Minibinder changes against bacterial arsenate reductase

The target is a bacterial arsenate reductase (glutathione/glutaredoxin).

Target sequence: MTVPGERSLRNDPSGSATIYHNPRCNTSRTALKLIEEAGVTPRVVRYLESPPTEDELRTLLADAGLEPRQAVRTRESIYKELGLGSATDDTLIAAMIEHPILIERPIVVTEKGTVLARPADKVHTVL

Starting minibinder sequence: QNYKFDEEDEPILEEAVQEVRVQERVNGKPLTDEQLLDNFMFDYDLSEEVAKIFVKEVKKRLA

Structure prediction before any mutation:
């Protein structure tokens, strides 16, 4: 859904910066602060409310250099409830889409690349 | 406190120390006990009782 006339974000051609954000997560908030302090106004995706599709999640993880098991939150109660410790990558992806809390955060996407910003200052590798 | 950290706890504690160190450097001041407690309960799905124990241990490791 492209909005006519949308050309630039805060004088930054790479203003397509996107953060997959959980506002309750301190690491996610710190990453957002670092992006803004770098002079970038990111697009904020609240992925718990608007989860990615399977294709989008696979692309995010591949671009970040992550296998699904490296990006699943194993301490969440739903991980244990579903017995995901022995799950295949496809099953992990499906679970992460159905239960987005399972997706590790924050993931940051810019023109320079994609990173899982944990600790938060890893965001500098793509700013 | 009778709680004994196990194999699942140690990676969480190590990650928590690293995250807190970065967050405090960025914020320019230590996180309060209340902030640490809320973060640990939410981010690691810990009960309040266990999260309080984690706060104490993380603060010890930061010192």
């Amino acid at each position: 859904m492209t909005v006519p006339g949308e050309r630039s974000l805060r004088n930054d051609p790479s203003g397509s910066a996107t953060i997959y954000h959980n506002p309750r997560c301190n690491t996610s908030r710190t990453a957002l602060k670092l992006i803004e302090e770098a002079g970038v106004t990111p697009r904020v995706v609240r992925y718990l409310e608007s989860p990615p599709t399977e294709d989008e999640l696979r692309t995010l993880l591949a671009d970040a250099g992550l296998e699904p098991r490296q990006a699943v939150r194993t301490r969440e109660s739903i991980y244990k409830e579903l017995g995901l410790g022995s799950a295949t990558d496809d099953t992990l992806i499906a679970a992460m889409i159905e239960h987005p809390i399972l997706i590790e955060r924050p993931i940051v996407v810019t023109e320079k690349g994609t990173v899982l910003a944990r600790p938060a200052d890893k965001v500098h590798t793509v700013l | 406190q009778n709680y004994k950290f196990d194999e699942e706890d140690e990676p969480i504690l190590e990650e928590a120390v690293q995250e807190v160190r970065v967050q405090e450097r960025v914020n320019g001041k230590p996180l309060t006990d209340e902030q640490l407690l809320d973060n640990f309960m939410f981010d690691y799905d810990l009960s309040e009782e266990v999260a309080k124990i984690f706060v104490k241990e993380v603060k010890k490791r930061l010192a």

All structures and binding effects described here come from computed models of the complex, and none is measured.

Trial 1 makes two changes to the binder, E8R and E19K. Glu8 sits in a loop without lasting target contact, while Glu19 in helix 1 hydrogen bonds to target Thr27 and rests against it and Pro119. Under this pair, predicted affinity moves sharply downward, and the starting sequence remains the working design. The variant has no reliable bound position. Swapping two acids for bases may be unfavorable near this arginine-rich site, though the changes cannot be judged separately.

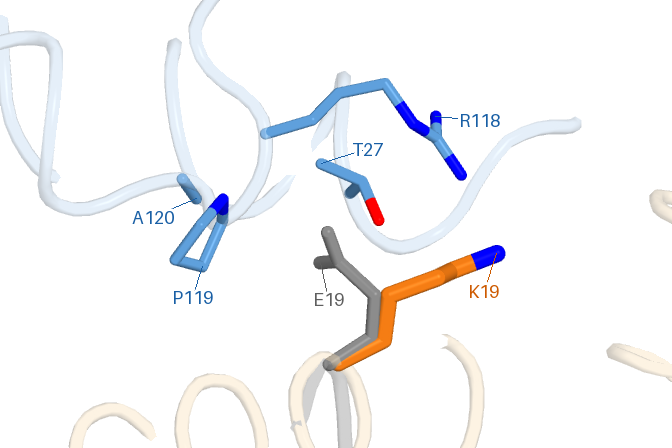
E19K laid onto the earlier pose, with the old side chain gray, the new one orange, and target Thr27, Arg118, Pro119 and Ala120 blue. Only one of the repeated predictions is pictured each time, with dashes for its possible hydrogen bonds; the text follows the consensus of the predictions, so the two can differ.

Trial 2 is D43E in helix 2. Binder Asp43 forms salt bridges with target Arg73 and Arg105, plus a backbone hydrogen bond with Arg73. The change is expected to leave binding about as is and is not kept. The longer glutamate retains these contacts and reaches target Arg118, but its closeness to target Glu104 may cancel the gain.

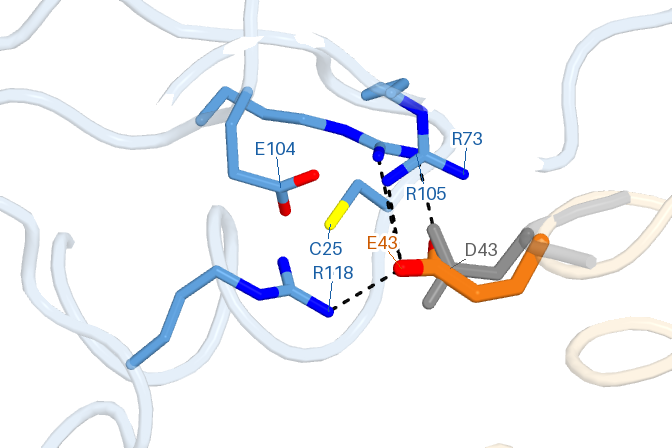
D43E with target Arg73, Glu104, Arg105 and Arg118.

Trial 3 is V26I in helix 1, where the valine lies against target Thr30, Lys33 and Leu34. In the models, the variant seems to bind about as strongly as the working design, so valine stays. Isoleucine touches Lys33 and Leu34 but not Thr30, and the contacts gained and lost elsewhere appear to balance out.

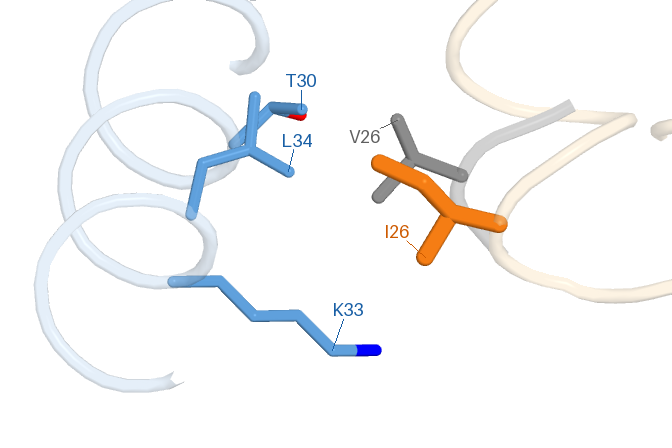
V26I beside target Thr30, Lys33 and Leu34.

Trial 4, D43M, replaces the aspartate paired with target Arg73 and Arg105. With D43M, predicted binding comes out far weaker than for the working design, and the change is dropped. No dependable pose emerges, plausibly because neutral methionine cannot compensate the arginines' charge.

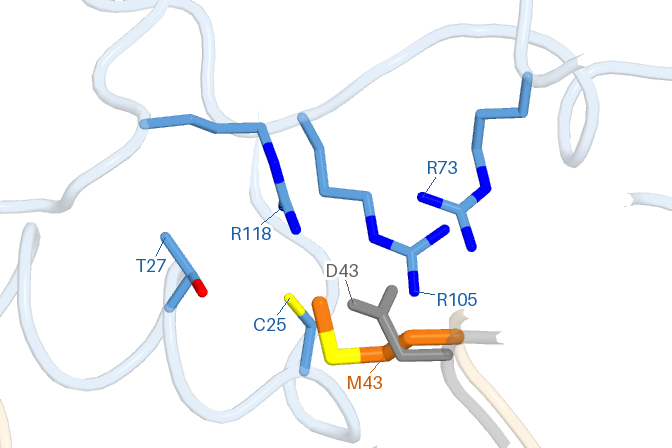
D43M with target Arg73, Arg105 and Arg118.

Trial 5 is D45T, in the loop after helix 2. Binder Asp45 hydrogen bonds to the backbone of target Ser77 and lies near target Glu76, also an acid. With D45T in place, modelled binding is stronger, and this becomes the working design. Threonine hydrogen bonds to target Arg73 and Glu76 and leans on Arg75, which loses its contact with binder Ile12. The gain probably comes from replacing charge repulsion with a hydroxyl group that can both donate and accept hydrogen bonds.

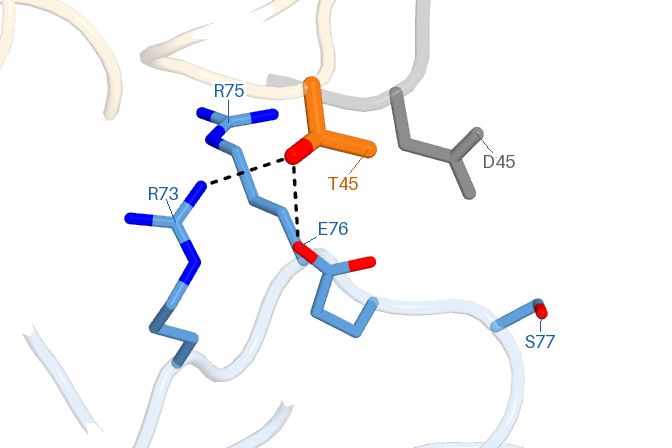
D45T with target Arg73, Arg75, Glu76 and Ser77.

Trial 6 is R25A, at a helix 1 arginine that forms a salt bridge with target Asp121. The prediction: essentially no change in binding, and the arginine stays. Alanine makes no lasting target contact, suggesting that the bridge contributes little.

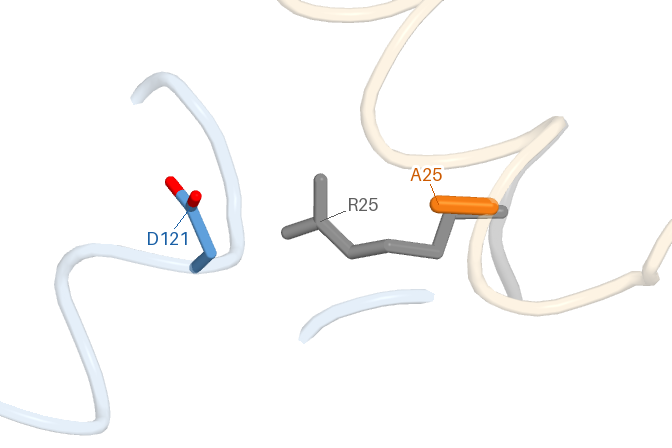
R25A opposite target Asp121.

Trial 7 is Q23E in helix 1, where the glutamine rests against target Asn26 and Thr30. Under Q23E, predicted affinity moves upward, and the change joins D45T in the working design. The glutamate hydrogen bonds to Asn26, while binder Thr45 loses its hydrogen bond to target Glu76. A carboxylate may be a better acceptor for the asparagine's amide and may suit the site's positive charge.

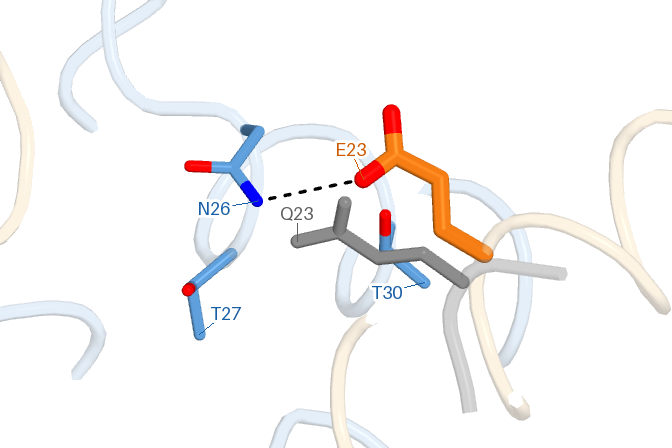
Q23E with target Asn26, Thr27 and Thr30.

Trial 8 is D43V. Binder Asp43 now forms salt bridges with target Arg105 and Arg118, a hydrogen bond with Thr27 and a backbone hydrogen bond with Arg73. D43V is expected to weaken binding greatly and is dropped. Valine touches target Cys25 and keeps the backbone bond, so the missing carboxylate interactions are the likely cause.

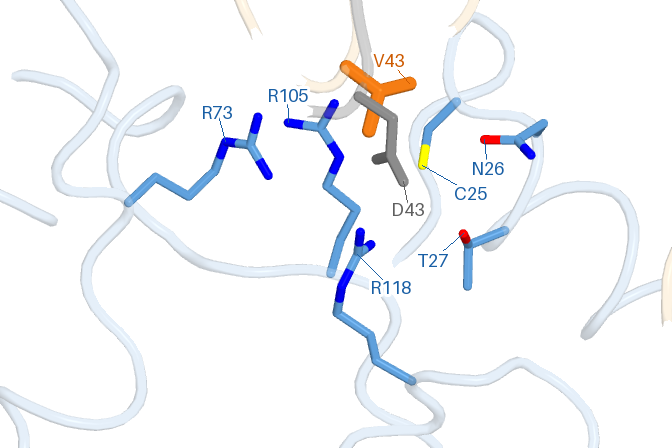
D43V with target Cys25, Thr27, Arg73, Arg105 and Arg118.

Trial 9 combines E19Q and D43L. Binder Glu19 touches target Thr27 and Pro119 and hydrogen bonds to the Ala120 backbone, while binder Asp43 engages Thr27 and the arginine cluster. The modelled variant seems to bind far less strongly than the working design, and neither change is kept. It cannot be placed on the target with confidence. Given the other neutral replacements of Asp43, D43L could be enough to explain this, leaving the effect of E19Q unknown.

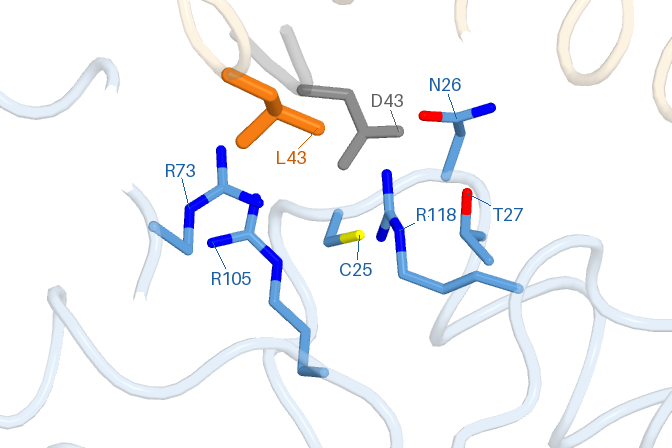
D43L laid onto the earlier pose, with target Thr27, Arg73, Arg105 and Arg118.

Trial 10 is F42E in helix 2, where the phenylalanine lies against target Arg24 and Cys25. With F42E, computed binding comes out about equal to that of the working design, which keeps phenylalanine. Glutamate still touches Arg24, forms salt bridges with it and target Arg105, and makes backbone hydrogen bonds with target Arg73 and Arg105. These may only just repay the loss of the ring and the cost of taking a charge out of water.

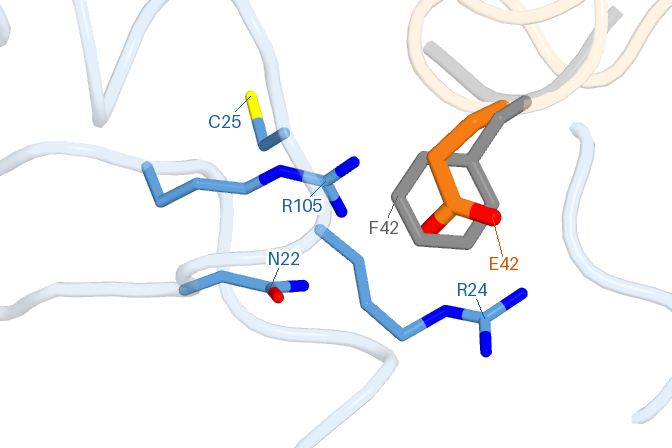
F42E with target Asn22, Arg24, Cys25 and Arg105.

Trial 11 pairs E15Y and V22K in helix 1. Binder Glu15 forms a salt bridge with target Arg118, and binder Val22 touches target Asp121. With both in place, predicted binding is far weaker than for the working design, and both are dropped. There is no trustworthy pose to explain the loss, though a more positive binder may again suit the site poorly.

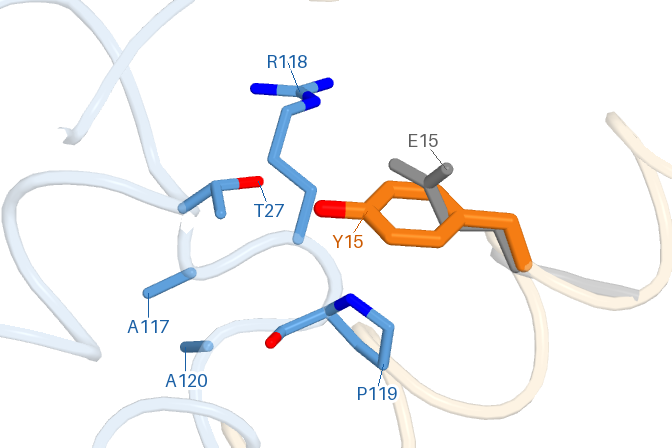
E15Y laid onto the earlier pose, with target Thr27, Arg118 and Pro119.

Trial 12, D43W, puts tryptophan in place of the aspartate that contacts target Thr27, Arg73, Arg105 and Arg118. The prediction: a far worse binder, so aspartate stays. The models settle on no clear arrangement, and a bulky neutral ring is probably a poor match for this charged spot.

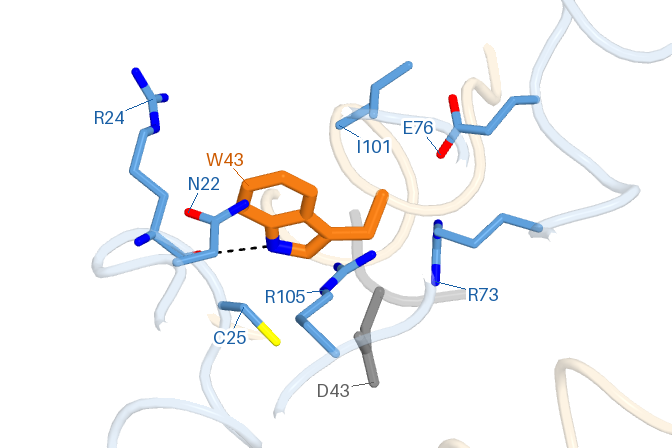
D43W with target Arg24, Cys25, Arg73 and Arg105.

Trial 13 combines E15N and L46A. Binder Glu15 pairs with target Arg118, while Leu46 in the binder's loop only grazes target Arg75. Under these changes, predicted affinity moves downward, and neither is kept. Asparagine hydrogen bonds to target Thr27 and the Ala120 backbone and touches Pro119, while alanine has no lasting contact. Other helix 1 contacts shift, and binder Glu23 loses its bond to target Asn26. That shift or the lost salt bridge may be responsible, but L46A could also contribute.

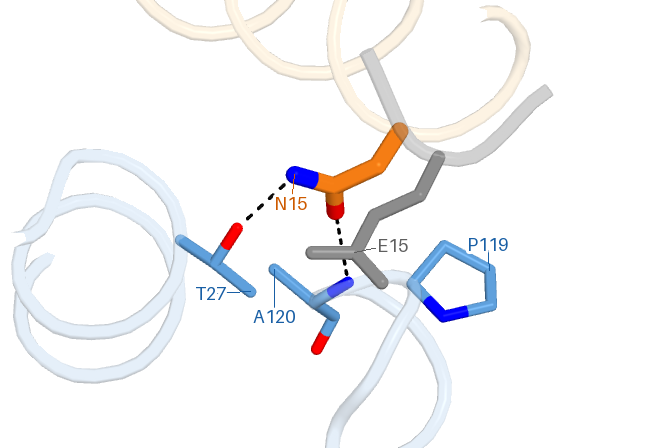
E15N with the old binder laid onto the new pose, beside target Thr27, Pro119 and Ala120.

Trial 14 is Y44W in helix 2, where the tyrosine lightly brushes target Arg73, Arg75 and Arg118. Y44W is expected to weaken binding and is dropped. Tryptophan's contacts are just as faint, while binder Glu15 loses its bridge to Arg118 and binder Phe42 leaves target Cys25. The larger ring may disturb its neighbors without adding anything itself.

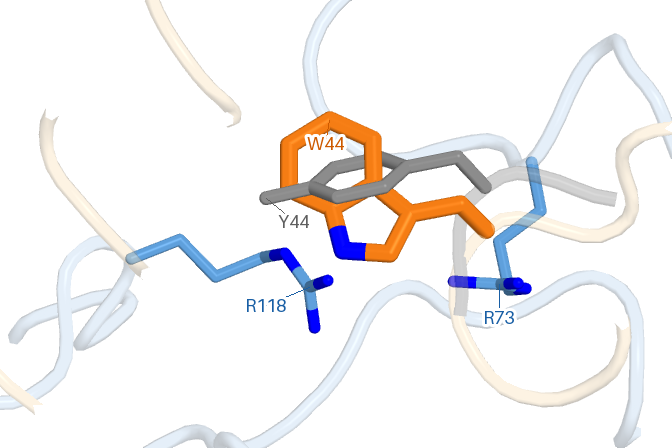
Y44W near target Arg73 and Arg118.

Trial 15 makes E15Y alone, replacing the glutamate paired with target Arg118. In the models, this variant seems to bind less strongly than the working design, and it is not kept. Tyrosine lies against target Arg118 and Pro119, apparently without making up for the salt bridge. The loss is milder than in trial 11, suggesting that V22K adds harm there.

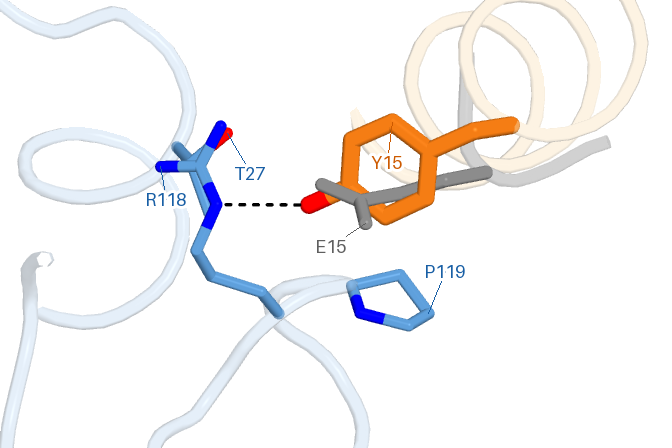
E15Y with target Thr27, Arg118 and Pro119.

Trial 16 combines E15L and E19Q. Binder Glu15 bridges to target Arg118, and binder Glu19 contacts target Thr27, Pro119 and the Ala120 backbone. With this pair, predicted binding comes out far stronger, and both changes enter the working design. Leucine packs against Arg118 and Pro119, while glutamine keeps the Thr27 contact and the Ala120 hydrogen bond. Binder Glu23 gains packing against target Asn26 and Thr30, and binder Thr45 gains a hydrogen bond to target Arg73. Leucine may fit the proline ring and the arginine's aliphatic stem better than tyrosine does, and glutamine may shed water more cheaply than glutamate. Neither change is tested alone, so the credit belongs to the pair.

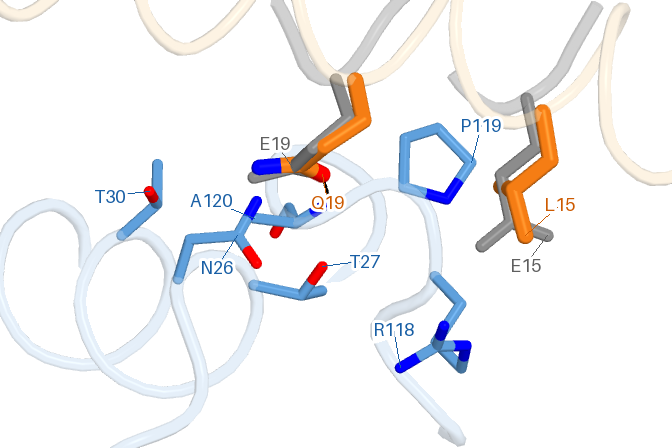
E15L and E19Q with target Thr27, Arg118, Pro119 and Ala120.

The best design overall carries E15L, E19Q, Q23E and D45T. It is predicted to bind far better than the starting design, with a confidently modelled interface.

Final sequence: QNYKFDEEDEPILELAVQQVRVEERVNGKPLTDEQLLDNFMFDYTLSEEVAKIFVKEVKKRLA

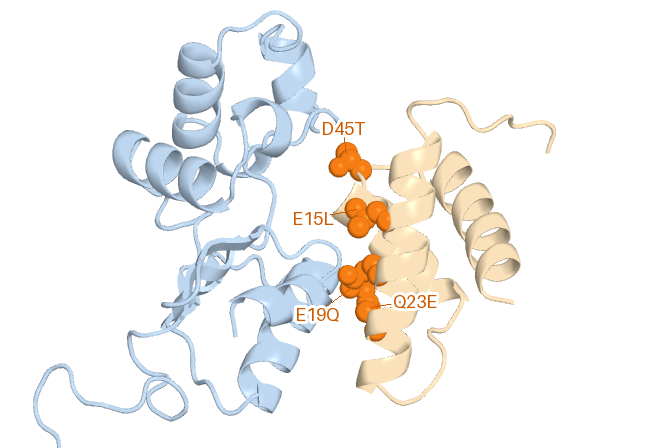
The whole final complex, with the target pale blue, the binder pale orange and the side chains that differ from the start as orange spheres.

The predictions favor an acid at binder position 43, facing target Arg73, Arg105 and Arg118. Aspartate and glutamate perform about equally there, while methionine, valine and tryptophan each bring a large predicted loss. Nearby, binder position 45 does better with threonine than with aspartate next to target Glu76, and position 42 accepts either phenylalanine or glutamate against target Arg24.

On binder helix 1, the predictions favor leucine at 15 against target Arg118 and Pro119, together with glutamine at 19 bonding to the target's Ala120 backbone, as well as glutamate at 23 bonding to target Asn26. Binder position 25 tolerates alanine, and 26 takes valine or isoleucine. The models argue against hydrophobic replacements at binder position 43, tryptophan at 44, tyrosine at 15 and, less certainly because those changes come in pairs, added positive charge at 19 or 22.